The target was sporulation protein Cse60: MMKVKLFEESTSEYLEDAINDFLEKEDLLTIEEIKYQVTDIRAGLIFTALMLYEKNDRYYTKDVIDE

The starting antibody Fv, numbered sequentially along each chain, was: VH: EVQLQQSGAELVKPGASVKLSCKASGYTFTDYAIYWVKQRPGQGPEWIGEIRPKTDKTKFNEKFKSKATLTVDKSSSTAYIQLSSLTSEDSAVYYCSSLIIDIRRPTLNAYWGQGTTLTVSS VL: DVVMTQTPKFLLVSAGDRVTITCKASQSIYKKIAWYQQKPGQSPKLLIYYADVRHTGVPDRFTGSGYGTDFTFTISAVQAEDLAVYFCQQYLKSRRTFGGGTKLEIK

A model of the two together, with the target as the first chain:
Amino acid sequence: MMKVKLFEESTSEYLEDAINDFLEKEDLLTIEEIKYQVTDIRAGLIFTALMLYEKNDRYYTKDVIDE
Amino acid sequence: EVQLQQSGAELVKPGASVKLSCKASGYTFTDYAIYWVKQRPGQGPEWIGEIRPKTDKTKFNEKFKSKATLTVDKSSSTAYIQLSSLTSEDSAVYYCSSLIIDIRRPTLNAYWGQGTTLTVSS
Amino acid sequence: DVVMTQTPKFLLVSAGDRVTITCKASQSIYKKIAWYQQKPGQSPKLLIYYADVRHTGVPDRFTGSGYGTDFTFTISAVQAEDLAVYFCQQYLKSRRTFGGGTKLEIK
């Protein structure tokens, strides 16, 4: 099932950390797309990433074995 | 009302360690980094490092990386800095601070504790 | 780290004088600079953010300008109550580095 994850941080460093933390916790992902945007809200910059992804089943690659 | 309330003044001997506290109230503690600043008389402020309470991740100024340890207690909304192997060069006022963006207005708000004076003397 | 170089270190002026303080960043910070006033014995107070936006309740004699690496903070007519140390801070990067400060004294 296709899923979306929105990341929103006040610095590019925090955004990178958040994305990498998510990827480290999730071990069976197919990333379809990441959209990156920086928005100037006059108080500061807001760094966003929208990730479109799919979680893969751990046994998905066993189709060859299970015939 | 957002407040950062710091622990009281400390008088310590060279070679000792000290732990200073910063209790946050009036906002969601886990949403924003807490950073620490050293300020000696007649000198500009120095950024020591920060901790993000949600993840316990820290970043440090290289000058302070072996001197300072940053921790948080989420249950009490309190941040801590521990300073080790104290020398007279560590005598200063230490501040905790947070920058908070209110996206609805929008505004940037800077919150500072009242400062903790650390005196290291023989 | 972004190095913030602030000048001058010290100003002695008369009431009513125009004061100009500059900060130069070692790399572009766009407009992500804040200016603080620190009166003796007090913690810093935010005056200006986003290079030129006055924080709530800050008198209009305090102004800021700049973009990229070169920034200016101005007090158009100094008052006796403005005796303080002033310093800049960049907040583009998580490492919230500061300028070295400017001590303002009034004759």
């Amino acid at each position: 099932m296709m899923k979306v994850k929105l990341f929103e941080e006040s610095t590019s460093e925090y955004l990178e950390d958040a994305i990498n933390d998510f990827l480290e916790k999730e071990d069976l992902l197919t990333i379809e797309e990441i959209k990156y945007q920086v928005t100037d809200i006059r108080a500061g910059l807001i760094f966003t990433a929208l990730m479109l992804y799919e979680k893969n089943d751990r046994y998905y690659t066993k189709d060859v074995i299970d015939e | 009302e957002v407040q950062l309330q710091q622990s009281g003044a400390e008088l310590v001997k060279p070679g000792a360690s000290v732990k200073l506290s910063c209790k946050a109230s009036g906002y969601t503690f886990t949403d924003y980094a807490i950073y620490w600043v050293k300020q000696r008389p007649g000198q500009g402020p120095e950024w020591i490092g920060e901790i993000r309470p949600k993840t316990d991740k820290t970043k440090f100024n290289e000058k302070f990386k072996s001197k300072a340890t940053l921790t948080v207690d989420k249950s009490s909304s309190t941040a801590y800095i521990q300073l080790s192997s104290l020398t007279s060069e560590d005598s200063a006022v230490y501040y905790c601070s947070s920058l908070i963006i209110d996206i609805r207005r929008p505004t940037l708000n800077a919150y500072w504790g009242q400062g903790t004076t650390l005196t290291v003397s023989s | 780290d972004v190095v913030m170089t602030q000048t001058p270190k010290f100003l002695l002026v008369s009431a009513g004088d125009r004061v100009t303080i500059t900060c130069k960043a070692s790399q572009s910070i766009y407009k992500k600079i804040a200016w603080y006033q620190q009166k003796p014995g007090q913690s810093p107070k935010l005056l200006i953010y986003y290079a030129d936006v006055r924080h709530t309740g800050v008198p209009d004699r305090f102004t800021g300008s700049g973009y990229g690496t070169d920034f200016t903070f101005t007090i158009s007519a100094v008052q006796a109550e403005d005796l303080a140390v002033y310093f800049c801070q960049q907040y583009l990067k998580s490492r919230r580095t500061f300028g070295g400060g400017t001590k303002l004294e009034i004759k």

Every structure and every effect on binding described here came from computation, not experiment.

## Round 1

VL Y91T/S94G changed two CDR-L3 residues. Tyr91 had hydrogen-bonded to the backbone of target Ala43, and Ser94 had rested against target Tyr14. The takeaway was that predicted binding deteriorated, and the starting design remained the running best. The variant could not be placed reliably on the target. Threonine may have been too short to reach Ala43, though the loss of the serine side chain could also have mattered.

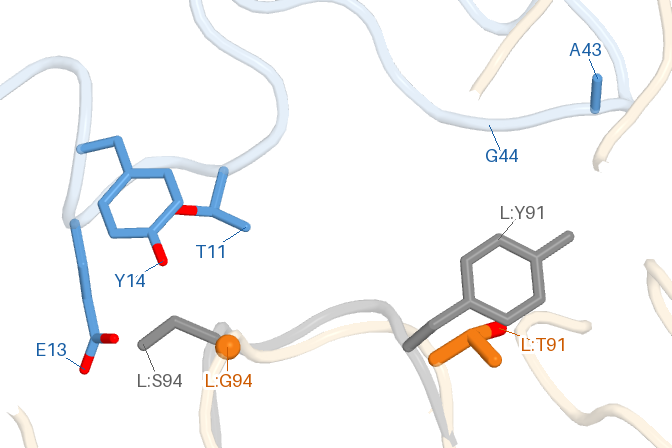
VL Y91T/S94G near target Tyr14 and Ala43, with old side chains gray, new ones orange and target residues blue. These views use one predicted model apiece and draw its polar contacts as dashes; the discussion ignores those that don't recur across predictions.

## Round 2

VH E50I/R52W was combined with VL Y50K. VH Glu50 had hydrogen-bonded to target Tyr14, VH Arg52 had formed a salt bridge with target Glu9, and VL Tyr50 had hydrogen-bonded to target Asp40 while lying against Arg42. The variant showed a loss of predicted affinity. Its binding geometry was uncertain, leaving the disturbed polar contacts as possible but inseparable causes.

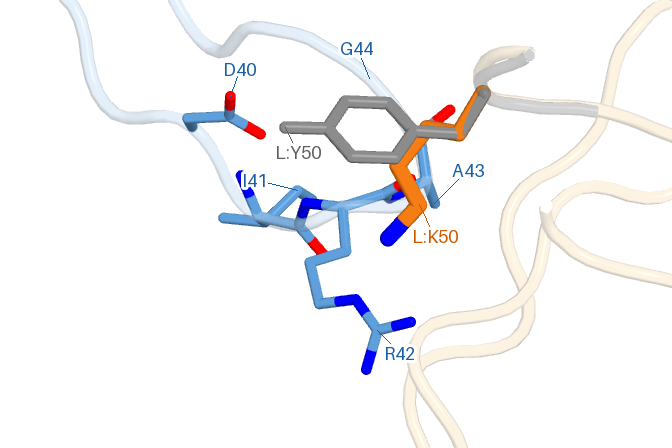
VL Y50K, laid onto the earlier design's pose, beside target Asp40 and Arg42.

## Round 3

VH R52L/P53T/N109S replaced the arginine paired with target Glu9, along with CDR-H2 and CDR-H3 residues that had no lasting target contact. For predicted binding, the set was detrimental. No dependable complex emerged. Leucine could not form the salt bridge, and removing the proline may have loosened CDR-H2.

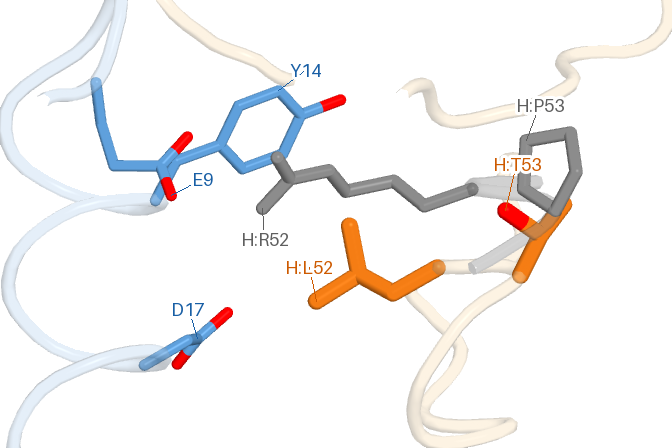
VH R52L/P53T near target Glu9, Tyr14 and Asp17.

## Round 4

VH T107S accompanied VL Y50F/Y91S. Thr107 had only grazed target Ala43, whereas the tyrosines had hydrogen-bonded to target Asp40 and the Ala43 backbone, respectively. The variant was predicted to bind less strongly than the running best, and its orientation was unresolved. Phenylalanine kept the ring without the hydroxyl, and serine the hydroxyl without the reach, so both bonds may have been forfeited.

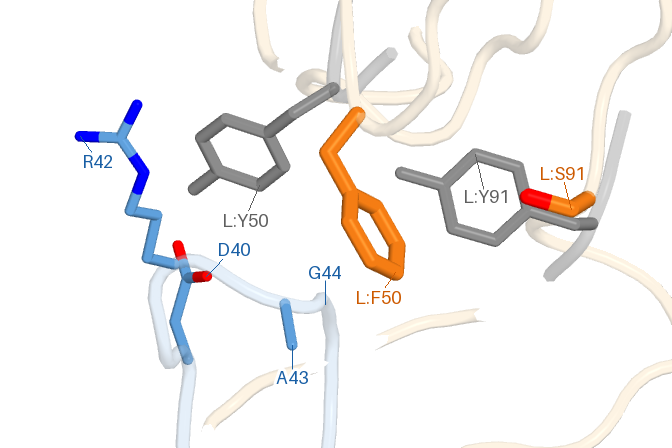
VL Y50F/Y91S beside target Asp40, Arg42 and Ala43.

## Round 5

VH R52K/L108Q was joined by VL Y49F. Arg52 had contacted target Glu9 and Tyr14, Leu108 had brushed target Ala43, and the framework residue Tyr49 had packed against that alanine. Here the takeaway was a decline in predicted binding. Without a trustworthy model of the complex, the cause stayed unclear, but keeping a positive charge at VH 52 had not sufficed in this combination.

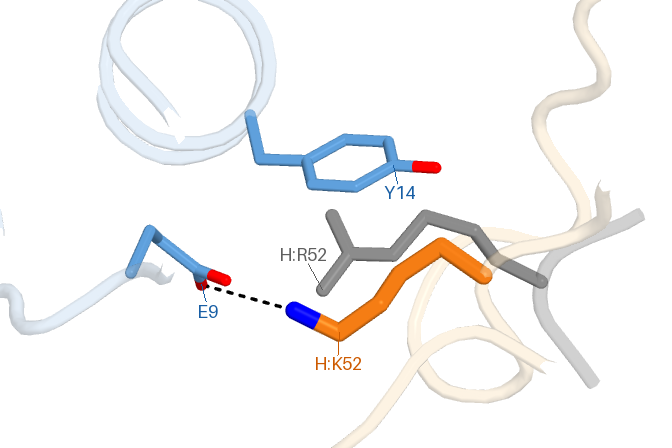
VH R52K near target Glu9 and Tyr14.

## Round 6

VL Y50T/S94F/R96T altered the tyrosine against target Asp40 and Arg42, the serine against target Tyr14, and an arginine just within reach of target Ser10 and Thr11. The result was a predicted affinity loss, again with no well-defined binding mode. Threonine probably could not span the surface that the tyrosine had covered, although the other substitutions may have contributed.

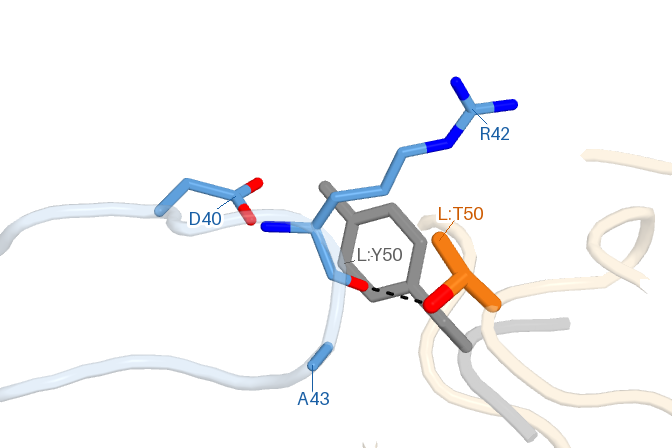
VL Y50T beside target Asp40, Arg42 and Ala43.

## Round 7

VL K32D reversed a charge in CDR-L1, where Lys32 had formed a salt bridge with target Asp40 and leaned on Gly44 and Leu45. For predicted binding, the substitution was beneficial, and the variant became the running best.

Asp32 kept the contact with target Gly44 and hydrogen-bonded to the backbone of Leu45. Meanwhile VL Tyr30 gained a hydrogen bond to target Asp40, and VL Tyr50 settled against Ala43. A short carboxylate can accept a hydrogen bond from a backbone amide, which lysine cannot. That closer fit plausibly outweighed the lost salt bridge.

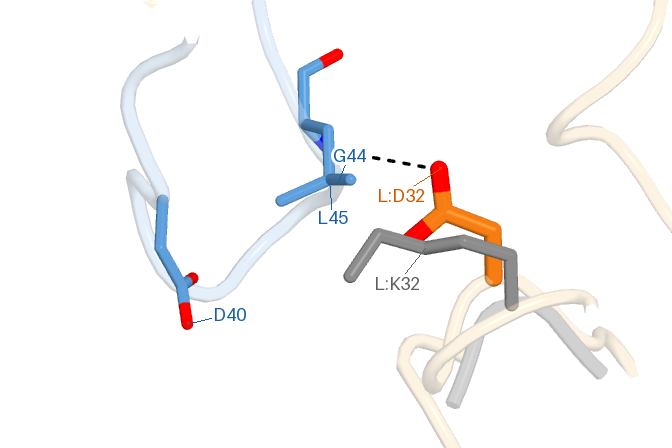
VL K32D with target Asp40, Gly44 and Leu45.

## Round 8

VH K59I was paired with VL Y50V. Lys59 had formed a salt bridge with target Asp17, and Tyr50 had hydrogen-bonded to target Asp40 while covering Arg42 through Gly44. The variant was expected to bind less strongly than the running best.

VH Ile59 made no persistent contact, and VL Val50 retained only target Arg42 and Ala43. New contacts from VH Pro106 to target Arg42 and from VL Ser94 to target Thr11 apparently did not make up for the lost polar interactions.

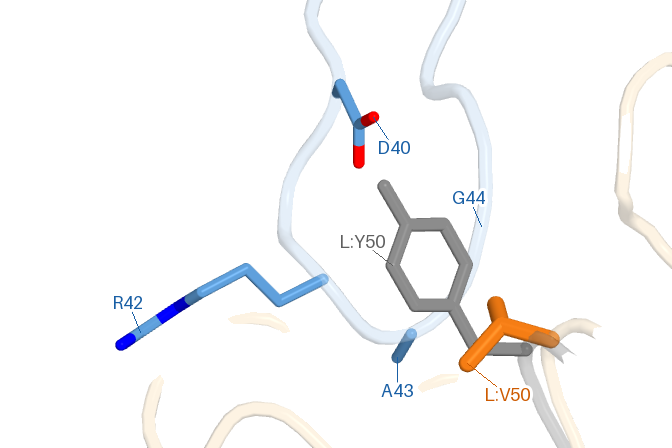
VL Y50V beside target Asp40 and Arg42 through Gly44.

## Round 9

VH E50L and VL Y50D replaced the hydrogen-bond partners of target Tyr14 and Asp40, respectively. The takeaway was a sharp deterioration in predicted binding. No reliable arrangement was found. Leucine offered no acceptor for the tyrosine hydroxyl, and the new aspartate may have been repelled by Asp40.

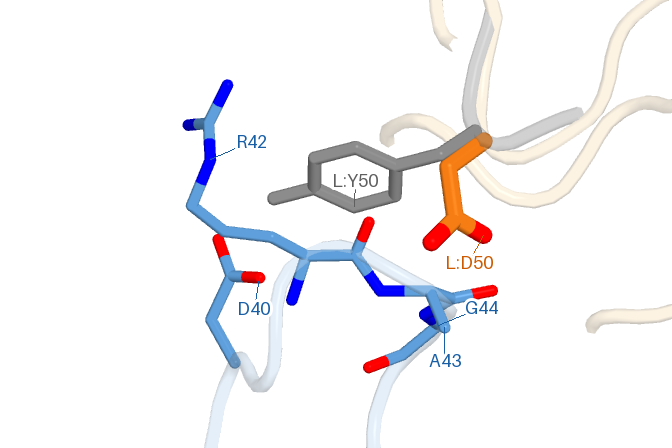
VL Y50D, laid onto the earlier design's pose, near target Asp40 and Arg42.

## Round 10

VH K57Y/I101H/I103L changed the CDR-H2 lysine paired with target Asp21 and two CDR-H3 isoleucines. Both had touched target Ile46, and Ile103 had also reached Ile41. The variant registered a loss of predicted affinity.

VH Tyr57 lay against target Asp17 and Asp21 and hydrogen-bonded to Glu24, but the salt bridge was gone. VH His101 and Leu103 still met target Ile46, while the Ile41 contact disappeared. Less charge pairing on the helix or a poorer nonpolar fit could explain the result.

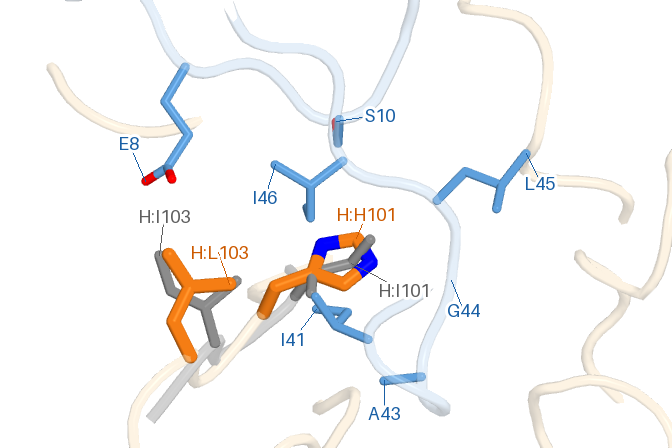
VH I101H/I103L near target Ile41 and Ile46.

## Round 11

VL K31G/K93R replaced two lysines. Lys31 had no regular target contact, and Lys93 had only skimmed target Thr11, Ser12 and Glu13. The pair was beneficial for predicted binding and was carried forward in the new running best.

VL Arg93 lay along target Glu13 and formed a salt bridge with it, while Gly31 made no stable contact. VH Lys57 gained a salt bridge with target Glu24, although VL Tyr30 left target Asp40 and VL Arg96 lost a hydrogen bond to target Ser10. Arginine's broad guanidinium group may have suited the glutamate better, but an indirect effect of the glycine could not be excluded.

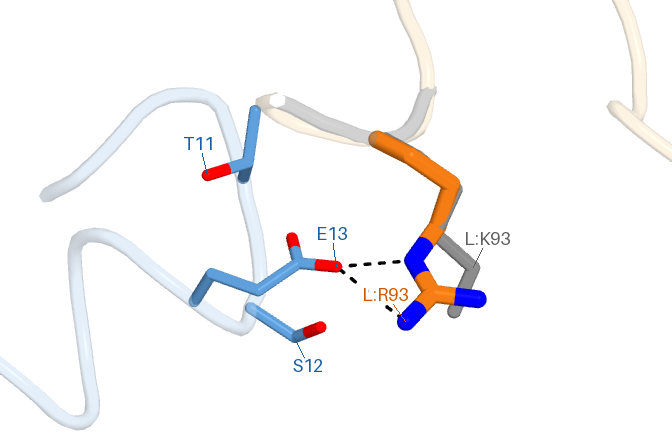
VL K93R beside target Thr11, Ser12 and Glu13.

## Round 12

VH Y32H/I103V came with VL R95Q. Of the old residues, only Ile103 had steadily engaged the target, at Glu8, Ile41 and Ile46. The variant was predicted to bind more strongly than the running best and took its place.

VH Val103 kept both target isoleucines but no longer met Glu8, and VH His32 and VL Gln95 formed no lasting contacts. A smaller branched side chain may have fitted more comfortably, but the contacts did not clearly explain the gain.

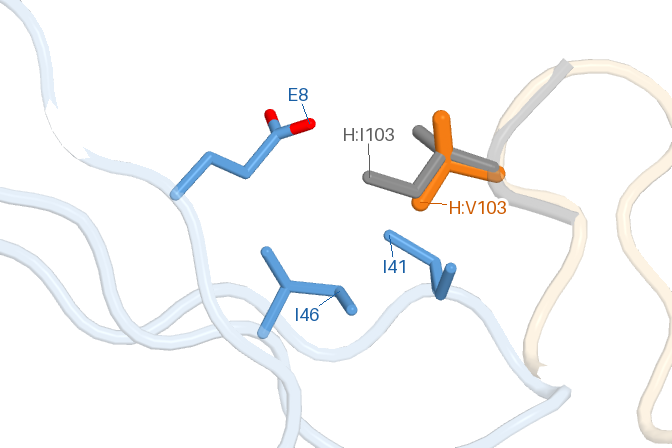
VH I103V with target Glu8, Ile41 and Ile46.

## Round 13

VH E50P and VL Y91L replaced the residues hydrogen-bonded to target Tyr14 and the Ala43 backbone. The takeaway was that predicted binding fell steeply, with the complex poorly defined. Neither new side chain could hydrogen-bond, and proline may also have distorted the start of CDR-H2.

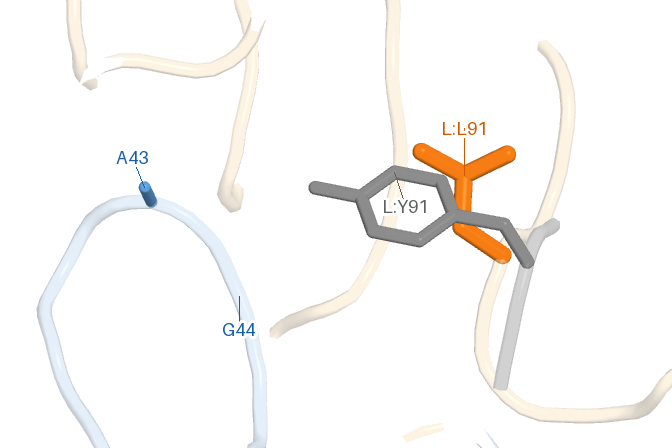
VL Y91L near target Ala43 and Gly44.

## Round 14

VH T107R was combined with VL Y91R/R96P. Tyr91 had bonded to the backbone of target Ala43, while Thr107 had lightly touched that alanine and Arg96 had grazed target Thr11 and Tyr14. The variant showed a large predicted affinity loss and could not be positioned with confidence. Flexible arginine may have been a poor stand-in for a rigidly held hydroxyl, though crowding or a reshaped CDR-L3 was also possible.

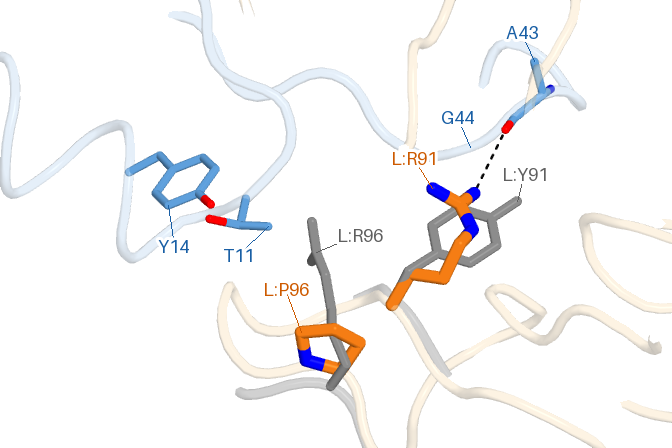
VL Y91R/R96P near target Thr11, Tyr14 and Ala43.

## Round 15

VH T107D accompanied VL Y50I/R93Q. Thr107 had been marginal at target Ala43, Tyr50 had hydrogen-bonded to target Asp40, and Arg93 had paired with target Glu13. For predicted binding, the combination was strongly detrimental.

VH Asp107 remained marginal. VL Ile50 covered target Arg42 through Gly44 but missed Asp40, and VL Gln93 scarcely reached target Glu13. VH Ile101 also lost target Ala43 and Ile46. Packing at VL 50 seemed unable to sustain an interface deprived of these interactions.

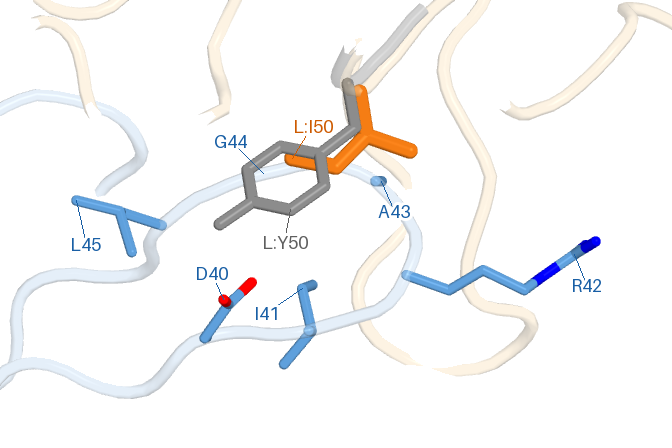
VL Y50I beside target Asp40 and Arg42 through Gly44.

## Round 16

VH P106A was joined by VL Y30L/S94R. Pro106 had rested on target Ile41 and Tyr30 on target Leu45, while Ser94 had touched target Glu13 and Tyr14, with a backbone hydrogen bond to the former. The variant was predicted to bind far less strongly than the running best.

VL Leu30 kept its contact, but VH Ala106 only brushed the target loop. VL Arg94 lost the backbone bond and formed a salt bridge with target Asp17, while VH Lys59 lost its own bridge to that residue. The new ion pair may therefore have merely displaced an existing one.

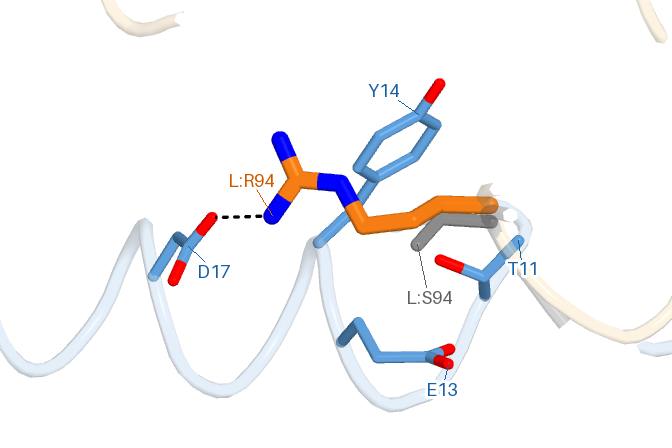
VL S94R near target Glu13, Tyr14 and Asp17.

## Round 17

VH V103Y enlarged the residue against target Ile41 and Ile46, and VL Q95R restored the original arginine at a position with no steady contact. The takeaway was weaker predicted binding.

VH Tyr103 still met both isoleucines and VL Arg95 stayed uninvolved, but VH Ile101 lost target Ala43. The ring may have nudged CDR-H3 aside, though the arginine's effect was not separated.

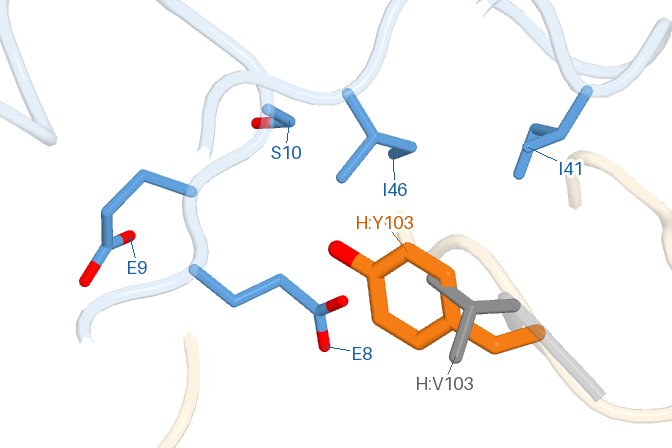
VH V103Y near target Glu8, Ile41 and Ile46.

## Round 18

VL Y91F removed only the hydroxyl of the tyrosine that had hydrogen-bonded to the backbone of target Ala43. The outcome was a large loss of predicted affinity.

VL Phe91 made only faint contact with target Ser10 and Thr11. CDR-H3 gained contacts with target Ser10 and Glu8, but VH Ile101 lost Ala43 and Ile46, and VH Val103 lost Ile41. This isolated substitution suggested that the hydroxyl held the target loop in register for the wider interface.

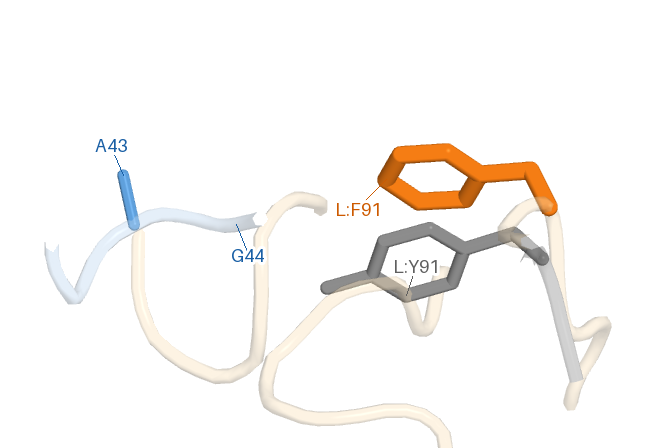
VL Y91F with target Ala43 and Gly44.

## What the predictions favored

The best design came from round 12 and carried VH Y32H/I103V and VL K31G/K32D/K93R/R95Q. Its predicted binding was far better than that of the starting design, and its interface was modelled with moderate confidence.

Its sequence was: VH: EVQLQQSGAELVKPGASVKLSCKASGYTFTDHAIYWVKQRPGQGPEWIGEIRPKTDKTKFNEKFKSKATLTVDKSSSTAYIQLSSLTSEDSAVYYCSSLIIDVRRPTLNAYWGQGTTLTVSS VL: DVVMTQTPKFLLVSAGDRVTITCKASQSIYGDIAWYQQKPGQSPKLLIYYADVRHTGVPDRFTGSGYGTDFTFTISAVQAEDLAVYFCQQYLRSQRTFGGGTKLEIK

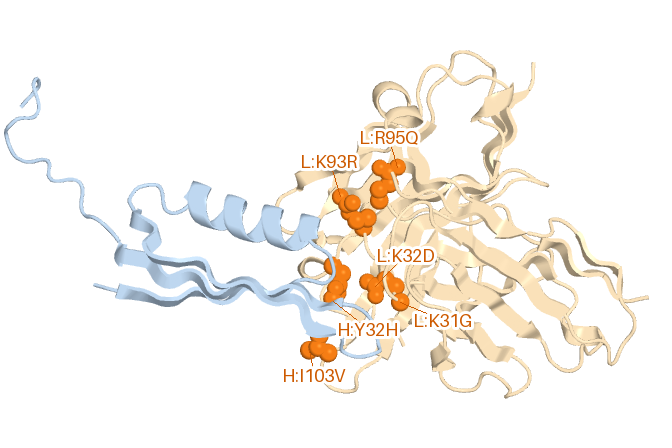
The final complex, with the target pale blue, the binder pale orange and side chains that differ from the start shown as orange spheres.

Along the target's Asp40 to Leu45 segment, the predictions favored precisely placed hydrogen bonds. The clearest cases, each tested alone, were tyrosine at VL 91 for the Ala43 backbone and aspartate at VL 32 for the Leu45 backbone. VL Tyr50 supplied both a hydroxyl for Asp40 and a ring to cover the loop. Every variant replacing it fared worse, although always alongside other substitutions. Around target Ile41 and Ile46, the favored design used compact nonpolar side chains: VH Ile101, Val103 and Pro106.

On the target's acidic helix, the predictions favored positive partners, with VL Arg93 at Glu13, VH Lys59 at Asp17, and VH Lys57 at Asp21 and Glu24. VH Glu50 provided a hydrogen-bond acceptor for target Tyr14, with the small VL Ser94 alongside.

The predictions argued against stripping the hydroxyl from VL 91 and, less directly, against trading polar anchors for nonpolar side chains, adding bulk at VH 103, or introducing a charge that competed for an already paired target residue.